# An antibody Fv against a peptidoglycan-binding protein

The target is a peptidoglycan-binding protein from *Actinomadura syzygii*.

Target sequence: MPWATPTLLKGSTGPRVKWLQDALVGLGYELDVAGAFGRDTKKGVLAFQKGHRDENGNKLAADGEYGHHSARALFIAHGGAPQHAI

Starting Fv, with VH and VL each numbered sequentially: VH: QVQLQQSGAEVKKPGESLKISCEASGYDITFSNIGWVRQMPGKGLEWMGIIRLLDSYIRYSPPFQGQVTITADRSITTAYLEWSSLKASDTAMYYCARAGPLLRGGGFDPWGQGTLVTVSS VL: DIQMTQSPDSLAVSLGERATINCESSQTLFYSFLQKNLLAWYQQKPGQPPKLLISWASTRASGVPDRFSGSGSGTSFTLTISSLQAEDVAVYYCQQYQPGRRTFGQGTRLEIK

Predicted structure:
Amino acid sequence: MPWATPTLLKGSTGPRVKWLQDALVGLGYELDVAGAFGRDTKKGVLAFQKGHRDENGNKLAADGEYGHHSARALFIAHGGAPQHAI
Amino acid sequence: QVQLQQSGAEVKKPGESLKISCEASGYDITFSNIGWVRQMPGKGLEWMGIIRLLDSYIRYSPPFQGQVTITADRSITTAYLEWSSLKASDTAMYYCARAGPLLRGGGFDPWGQGTLVTVSS
Amino acid sequence: DIQMTQSPDSLAVSLGERATINCESSQTLFYSFLQKNLLAWYQQKPGQPPKLLISWASTRASGVPDRFSGSGSGTSFTLTISSLQAEDVAVYYCQQYQPGRRTFGQGTRLEIK
């Protein structure tokens, strides 16, 4: 999935981070949408990972890092095609 | 269709602990965010923080960070507001309210009935 | 932090006349992802919890009478009651709800003249 690469983590910046933040806000995770992956974005990703499963029904790695499986799970949670998520 | 029921009024002394509750019911309530709002006597509304019932994701308003603890019990769809050591200045009405999805407006609706907390010597 | 300032602090309006309440934010409330201004209006009658009137600056909540309308964008917003009824006596609050941050205005007390 090109939209999930490279993994976003604390310290990441840019449009892909902003899209992740907007997507988390859309699911009800209250955080600033600043395009900078800080503590609150990590908390939001971690909370999402603990509450959702990957595309095969397995537990997501709860590490607070936005990788391939977390990206796919987030887009499924929005009810959309994976290519609409960053 | 969403309803919020708060715990009853409390009369406490300074230094005592307190935990008040907000029980939520309704369709898809576990995906709801529950906010806490303080209203000091004769004053306006102050947002304290918000918690997501599904996974206990929390965001505090900065003045309240470290002053109160917001928790949730997903199994009974209940949010809590807790003080470890009450002060007289904590005397206020405390509301819980459900934060609607931003995609459908995003305002606080509905509100609980309020819990009056009185802290006096 | 986004500051919210209402004006006036109080007003008295005759039954059947128009009431206007203003709310100003220190920063834009336009959220580009949704193309909406994230501003709400609440009514609080004595002894009652607040009740949502308006979200997205101009969208009436379910069950709110048509005489209530919201307008404005960016940093300046208005709640209008087109024909004041006796049951409209209350304190009115605006609120910004940008993602991760929420701030109420100080409130505006509305009375019958």
């Amino acid at each position: 999935m090109p939209w999930a690469t490279p993994t976003l983590l604390k310290g990441s910046t840019g449009p892909r981070v902003k899209w992740l933040q907007d997507a988390l806000v859309g699911l009800g995770y209250e955080l600033d949408v600043a395009g900078a992956f800080g503590r609150d974005t990590k908390k939001g990703v971690l909370a999402f990972q603990k509450g959702h499963r990957d595309e095969n029904g397995n537990k997501l790695a709860a590490d607070g890092e936005y990788g391939h499986h977390s990206a796919r799970a987030l887009f499924i949670a929005h009810g959309g095609a994976p290519q609409h998520a960053i | 269709q969403v309803q919020l029921q708060q715990s009853g009024a409390e009369v406490k002394k300074p230094g005592e602990s307190l935990k008040i509750s907000c029980e939520a019911s309704g369709y898809d309530i576990t995906f709801s965010n529950i906010g806490w709002v303080r209203q000091m006597p004769g004053k306006g509304l102050e947002w304290m923080g918000i918690i997501r019932l599904l996974d206990s994701y929390i965001r505090y308003s900065p003045p309240f960070q470290g002053q109160v603890t917001i928790t949730a019990d997903r199994s009974i769809t209940t949010a809590y507001l807790e003080w470890s050591s009450l002060k007289a200045s904590d005397t206020a009405m405390y509301y819980c309210a459900r934060a609607g999805p931003l995609l459908r407006g995003g305002g606080f609706d509905p509100w609980g009935q309020g819990t009056l907390v009185t802290v006096s010597s | 932090d986004i500051q919210m300032t209402q004006s006036p602090d109080s007003l008295a309006v005759s039954l059947g006349e128009r009431a206007t309440i203003n709310c100003e934010s220190s920063q834009t409330l336009f959220y580009s992802f949704l193309q909406k201004n994230l501003l709400a209006w609440y009514q609080q009658k004595p002894g009652q919890p607040p009740k949502l009137l308006i979200s997205w600056a101009s969208t009436r909540a379910s069950g709110v009478p048509d005489r209530f309308s919201g307008s404005g964008s960016g940093t300046s917003f208005t709640l209008t009651i087109s024909s004041l009824q006796a049951e409209d006596v209350a304190v009115y609050y605006c609120q910004q709800y940008q993602p991760g941050r929420r701030t109420f205005g100080q409130g505006t007390r509305l009375e019958i003249k």

All structures and outcomes here are computed predictions, and none has been checked by experiment.

## CDR-H2 and CDR-L1

The first design makes the change VH Arg52→Leu in CDR-H2, where the arginine hydrogen-bonds to the backbone of target Leu27 and lies against target Tyr29. Computed binding goes up, and this design becomes the baseline. Leucine gives up the hydrogen bond but keeps the Tyr29 contact, while VL Phe33 now reaches target His84. A compact hydrocarbon probably suits the aromatic neighbor better than a flexible charged group that is costly to shield from water.

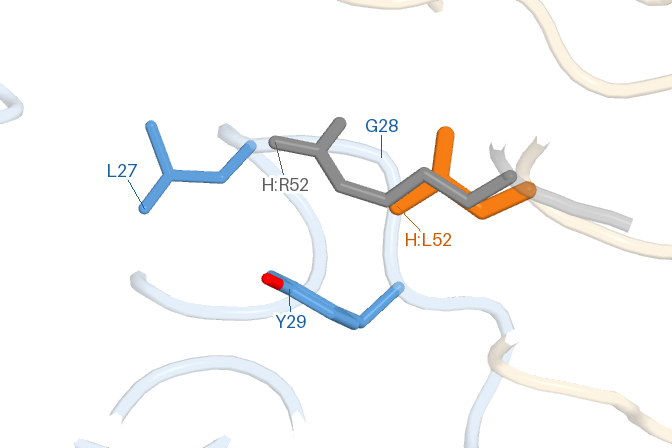
VH Arg52→Leu beside target Leu27, Gly28 and Tyr29, with the old side chain in gray, the new one in orange and target residues in blue. Here and below, any dashes link polar atoms that lie close in one sampled model; the text goes by what most predictions agree on, which may be fewer bonds.

Next comes VL Tyr31→Arg in CDR-L1. The tyrosine hydrogen-bonds to target Asp22, on a helix, and rests against both that residue and target Val33. Computed binding drops sharply, so the tyrosine stays. Arginine forms a salt bridge with Asp22 but loses the close packing, and several VH contacts rearrange. Pairing charges seems a poor substitute for a ring that spans polar and nonpolar surface.

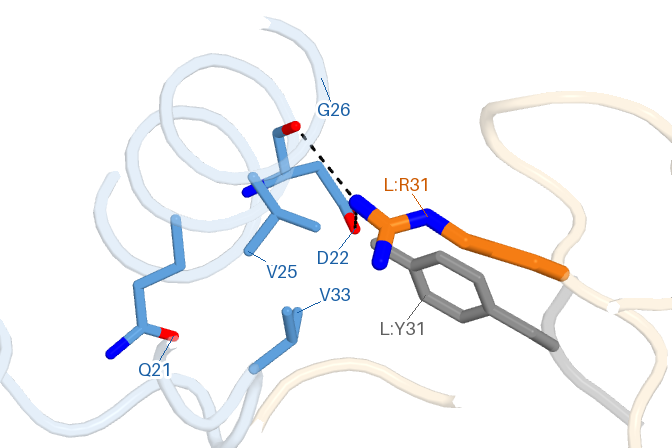
VL Tyr31→Arg with target Asp22, Val25 and Val33.

VL Tyr31→Asn puts a small amide in place of the same ring and its contacts with target Asp22 and Val33. The result is another steep fall in computed binding, and the baseline stands. The asparagine cannot be placed reliably, so its contacts are unknown. Both replacements can donate hydrogen bonds, which suggests that tyrosine's shape matters too.

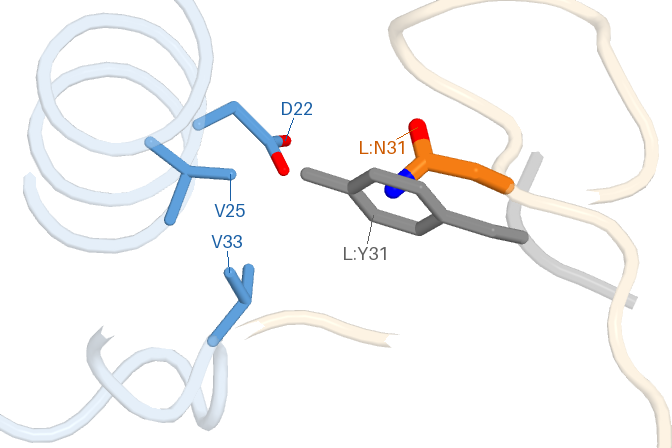
VL Tyr31→Asn near target Asp22, Val25 and Val33.

## The heavy-chain loops around target Gly28 and Glu30

In CDR-H3, VH Leu102→Tyr replaces a side chain that only grazes target Val25. Computed binding rises, and the change is carried forward. The tyrosine lies against target Val25 and Glu30 and hydrogen-bonds to Glu30. Its longer reach and polar tip apparently outweigh losses elsewhere: the VL Phe33 contact with target His84, and the hydrogen bonds from VH Tyr57 and Ile58 to target Glu30 and Lys43, respectively.

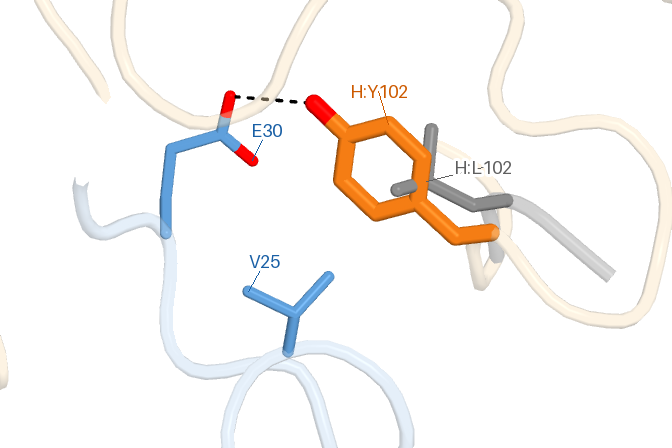
VH Leu102→Tyr with target Val25 and Glu30.

VH Asn33→Tyr alters CDR-H1, where the asparagine hydrogen-bonds to the backbone of target Gly28. This sends computed binding far down, and the change is dropped. The prediction gives no dependable position for the new ring. Glycine leaves its backbone open to close approach, and a bulky ring may be unable to reproduce the amide's fit there.

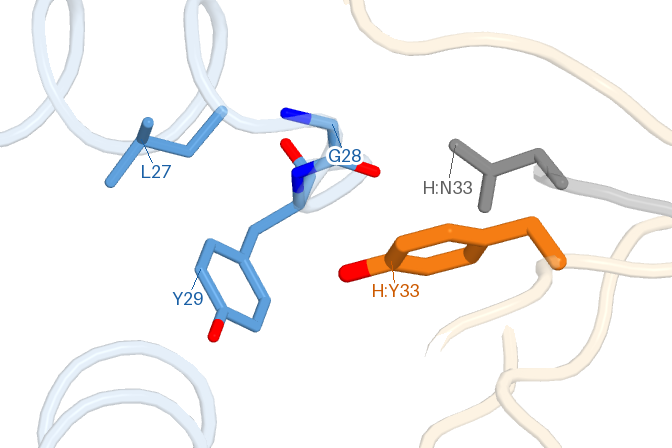
VH Asn33→Tyr near target Leu27, Gly28 and Tyr29.

Back in CDR-H2, VH Arg59→Lys changes a residue that runs along target Glu30 and forms a salt bridge with target Asp40. Computed binding goes up, making this the new baseline. Lysine preserves both interactions. VH Tyr57 switches its hydrogen bond from the backbone of target Asp40 to that of Glu30, and the VH Ile58 backbone regains its bond to target Lys43. The slimmer charged tip may let these neighbors settle better, since its own contacts do not explain the gain.

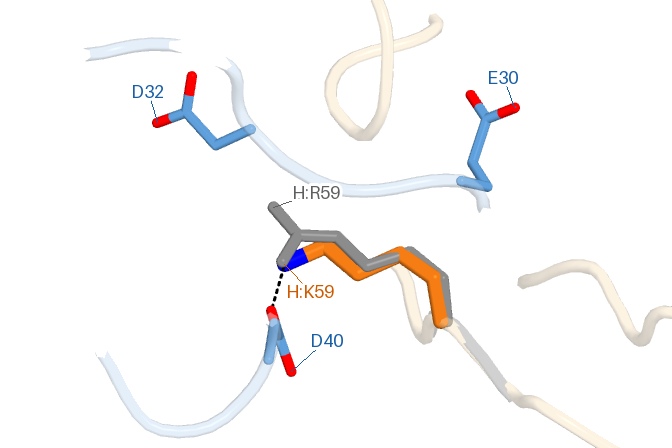
VH Arg59→Lys with target Glu30, Asp32 and Asp40.

With VH Asn33→Glu, a longer, acidic side chain replaces the amide bonded to the target Gly28 backbone. Computed binding falls heavily, and asparagine is retained. Where the glutamate would sit is uncertain. A carboxylate cannot donate a hydrogen bond as the amide can, and nearby target Glu30 might also repel it.

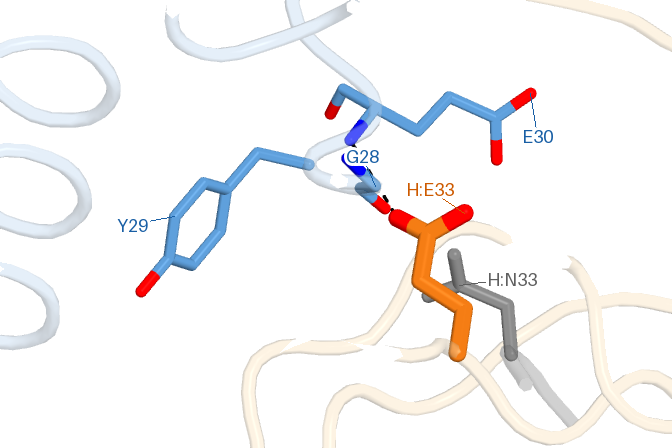
VH Asn33→Glu near target Gly28, Tyr29 and Glu30.

VH Tyr102→Ser shortens the CDR-H3 residue that covers target Val25 and Glu30 and hydrogen-bonds to the latter. A large drop in computed binding follows, leaving the baseline as it is. Serine still bonds to Glu30 but supplies none of the packing. VH Leu103 picks up a contact with Val25, while VH Tyr57 loses one with target Leu31. Since neither leucine nor serine matches tyrosine here, the position probably needs a broad surface along with a hydroxyl.

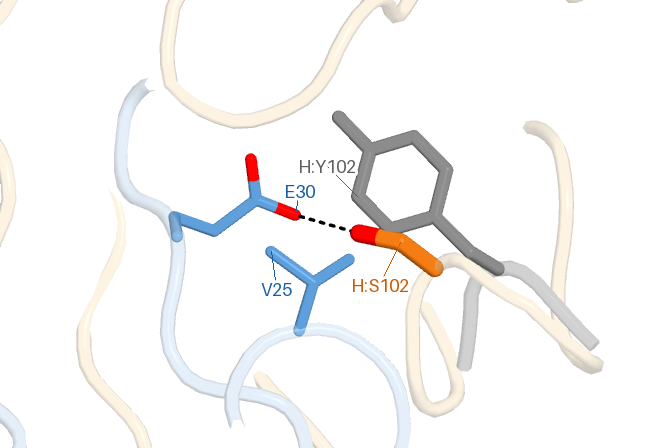
VH Tyr102→Ser with target Val25 and Glu30.

## The flanks at target Lys43 and Asp22

The change VH Ile58→Thr falls on a CDR-H2 residue whose backbone hydrogen-bonds to target Lys43. Computed binding holds about level, and the baseline keeps isoleucine. Threonine makes the same bond, as might be expected when the interaction comes from the main chain.

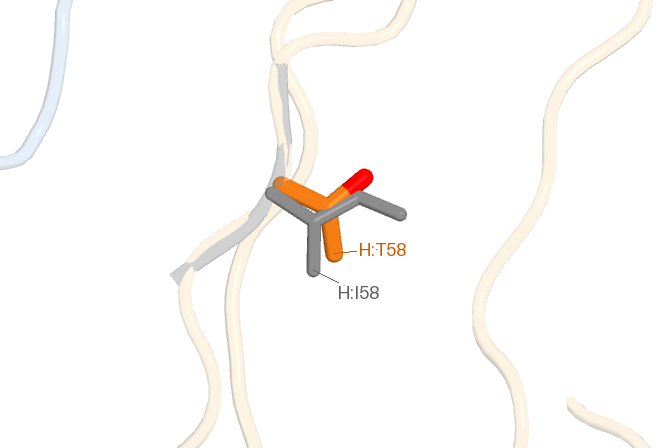
VH Ile58→Thr, with no target residue near enough to be drawn.

In CDR-L1, VL Phe33→Leu replaces a ring that leans on target Asp22. There is little difference in computed binding, and the change is not adopted. Leucine touches Asp22 as well, so this contact does not appear to need an aromatic group.

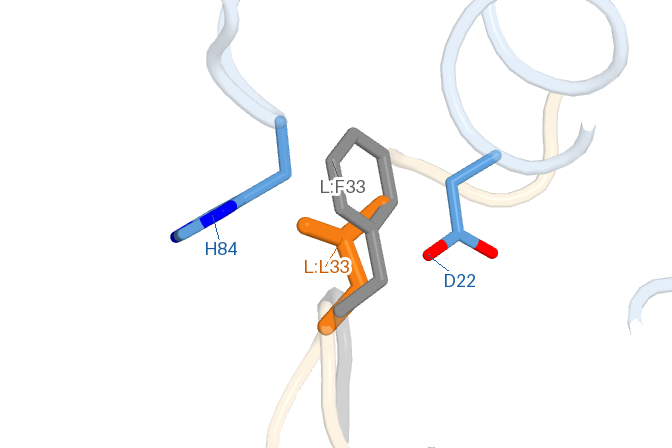
VL Phe33→Leu with target Asp22 and His84.

## Along the target loop from Gly28 to Leu31

VH Asn33→Leu exchanges the amide that bonds to the target Gly28 backbone for a nonpolar group of similar size. Computed binding goes down steeply, and the baseline is unchanged. Leucine sits against Gly28 without a hydrogen bond, and contacts are lost between VH Tyr57 and target Leu31 and between VL Tyr31 and target Val33. Taken with the tyrosine and glutamate designs, this points to a need for a short, neutral hydrogen-bonding group.

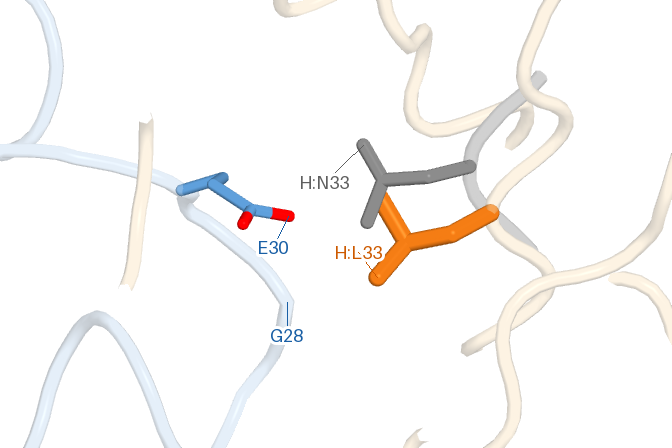
VH Asn33→Leu with target Gly28 and Glu30.

VH Tyr57→Trp enlarges a CDR-H2 ring that touches target Tyr29, Glu30 and Leu31 in the loop and target Lys43 and Gly44 on a helix, and hydrogen-bonds to the Glu30 backbone. Computed binding is much lower, so tyrosine remains. Tryptophan keeps the loop packing but loses the helix contacts and the hydrogen bond. VH Ile58, VH Lys59 and VL Tyr31 also shed contacts. The larger ring probably fits poorly between loop and helix, and it has no hydroxyl to offer.

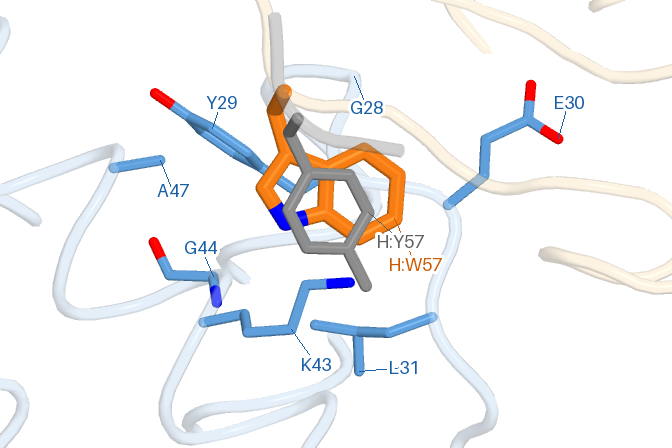
VH Tyr57→Trp with target Tyr29, Glu30, Leu31, Lys43 and Gly44.

VH Leu52→Ala trims the side chain that rests on target Tyr29. Computed binding declines sharply, and leucine is kept. Alanine makes no lasting contact with the target. Across the interface, VL Tyr31 and Pro99 both lose target Val33, with Tyr31 touching target Val25 instead. The earlier gain over arginine therefore seems to depend on nonpolar bulk reaching Tyr29, beyond simply removing a charge.

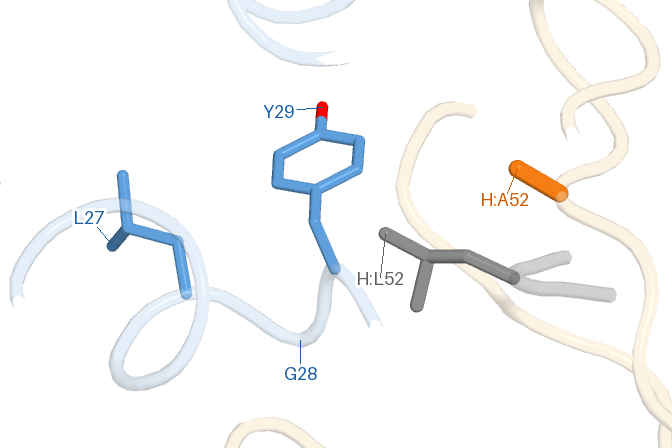
VH Leu52→Ala near target Leu27, Gly28 and Tyr29.

VH Lys59→Asn takes the charge and length from the residue that lies along target Glu30 and pairs with target Asp40. The loss in computed binding is large, and the change is discarded. Asparagine hydrogen-bonds to the Glu30 backbone, but the salt bridge is gone. VH Tyr57 loses its hold on Glu30 and bonds to the Asp40 backbone instead, and VL Tyr31 leaves target Val33. Both lysine and arginine reach the Asp40 carboxylate, so a long, positive side chain is the likely requirement.

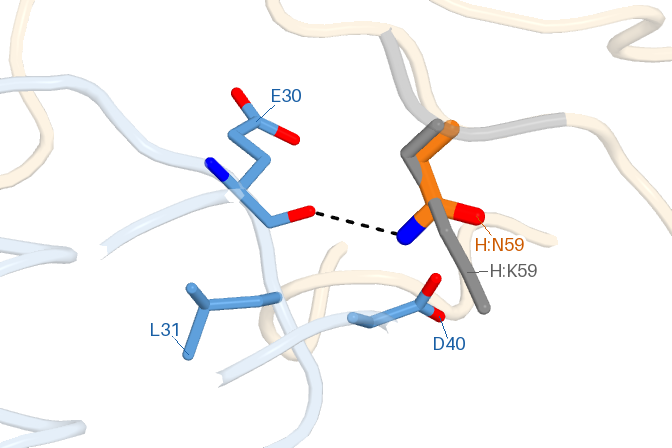
VH Lys59→Asn with target Glu30, Leu31 and Asp40.

In CDR-L3, VL Gly100→Ala adds a methyl group where the binder's backbone hydrogen-bonds to target Glu30. Computed binding goes down, though less steeply, and glycine stays. Alanine keeps the bond and touches target Leu31, and VH Asp55 gains a contact with target Ala47, but VL Tyr31 loses target Val33. The contacts give no clear explanation, although the methyl may restrict the loop or nudge the light chain aside.

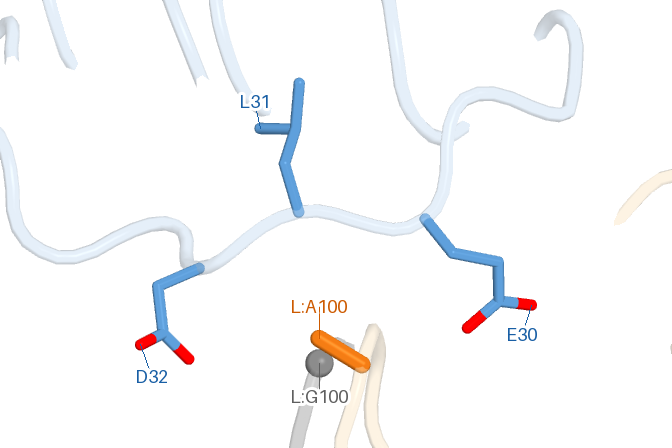
VL Gly100→Ala with target Glu30, Leu31 and Asp32.

## CDR-H3 near the target's C-terminus

VH Arg104→His changes a residue that has no persistent contact with the target. Computed binding is essentially unchanged, and the baseline keeps arginine. Histidine does not engage the target either, which probably explains the indifference, and a new contact between VL Phe33 and target Gln83 brings no evident benefit.

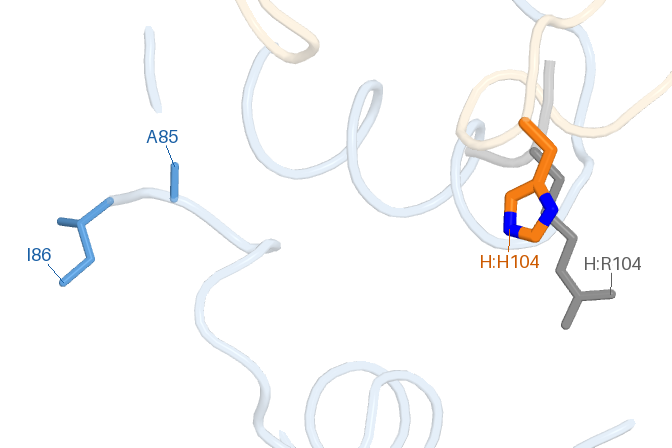
VH Arg104→His near target Ala85 and Ile86.

## The resulting Fv

The best design overall carries VH Arg52→Leu + VH Arg59→Lys + VH Leu102→Tyr, with VL unaltered. Its computed binding is far above that of the starting Fv, and its interface is predicted with moderate confidence.

Final sequence: VH: QVQLQQSGAEVKKPGESLKISCEASGYDITFSNIGWVRQMPGKGLEWMGIILLLDSYIKYSPPFQGQVTITADRSITTAYLEWSSLKASDTAMYYCARAGPYLRGGGFDPWGQGTLVTVSS VL: DIQMTQSPDSLAVSLGERATINCESSQTLFYSFLQKNLLAWYQQKPGQPPKLLISWASTRASGVPDRFSGSGSGTSFTLTISSLQAEDVAVYYCQQYQPGRRTFGQGTRLEIK

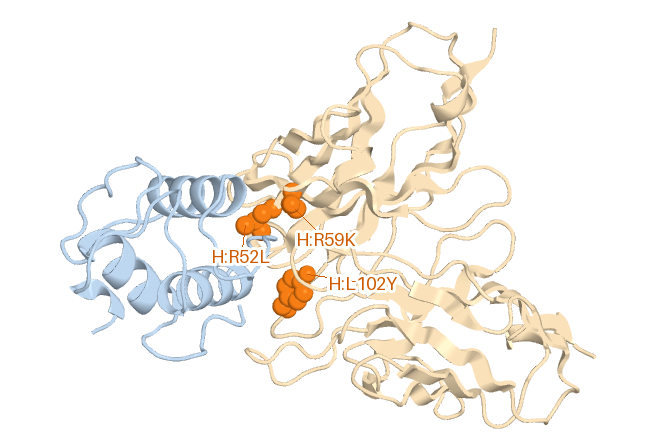
The whole final complex, with the target in pale blue, the binder in pale orange and the side chains that differ from the start as orange spheres.

## What the predictions favor at this site

The interface centers on the target loop from Gly28 to Val33, especially Glu30, with support from the helices on either side. The predictions favor tyrosine wherever one side chain both packs and hydrogen-bonds: VH Tyr57 between the loop and target Lys43 and Gly44, VH Tyr102 across target Val25 and Glu30, and VL Tyr31 across target Asp22 and Val33.

They also favor a short amide at VH 33 for the target Gly28 backbone, a medium-sized nonpolar group such as leucine at VH 52 for target Tyr29, and a long positive side chain at VH 59 for target Asp40, with lysine ahead of arginine. Glycine is preferred to alanine at VL 100. In the final model, VH Ile50 and VL Arg102 also meet target Glu30, VH Asp55 bonds to target Tyr29, and VL Pro99 touches target Val25 and Val33, though none of these was varied. VH 58, VH 104 and VL 33 each tolerate the substitution tried.

The predictions argue against shrinking VH 52, VH 59, VH 102 or VL 31, enlarging VH 57 to tryptophan, or putting bulky, acidic or nonpolar groups at VH 33. Although the site is acidic, positive charge is not favored everywhere: arginine does worse than leucine at VH 52 and far worse than tyrosine at VL 31, even with a salt bridge to target Asp22.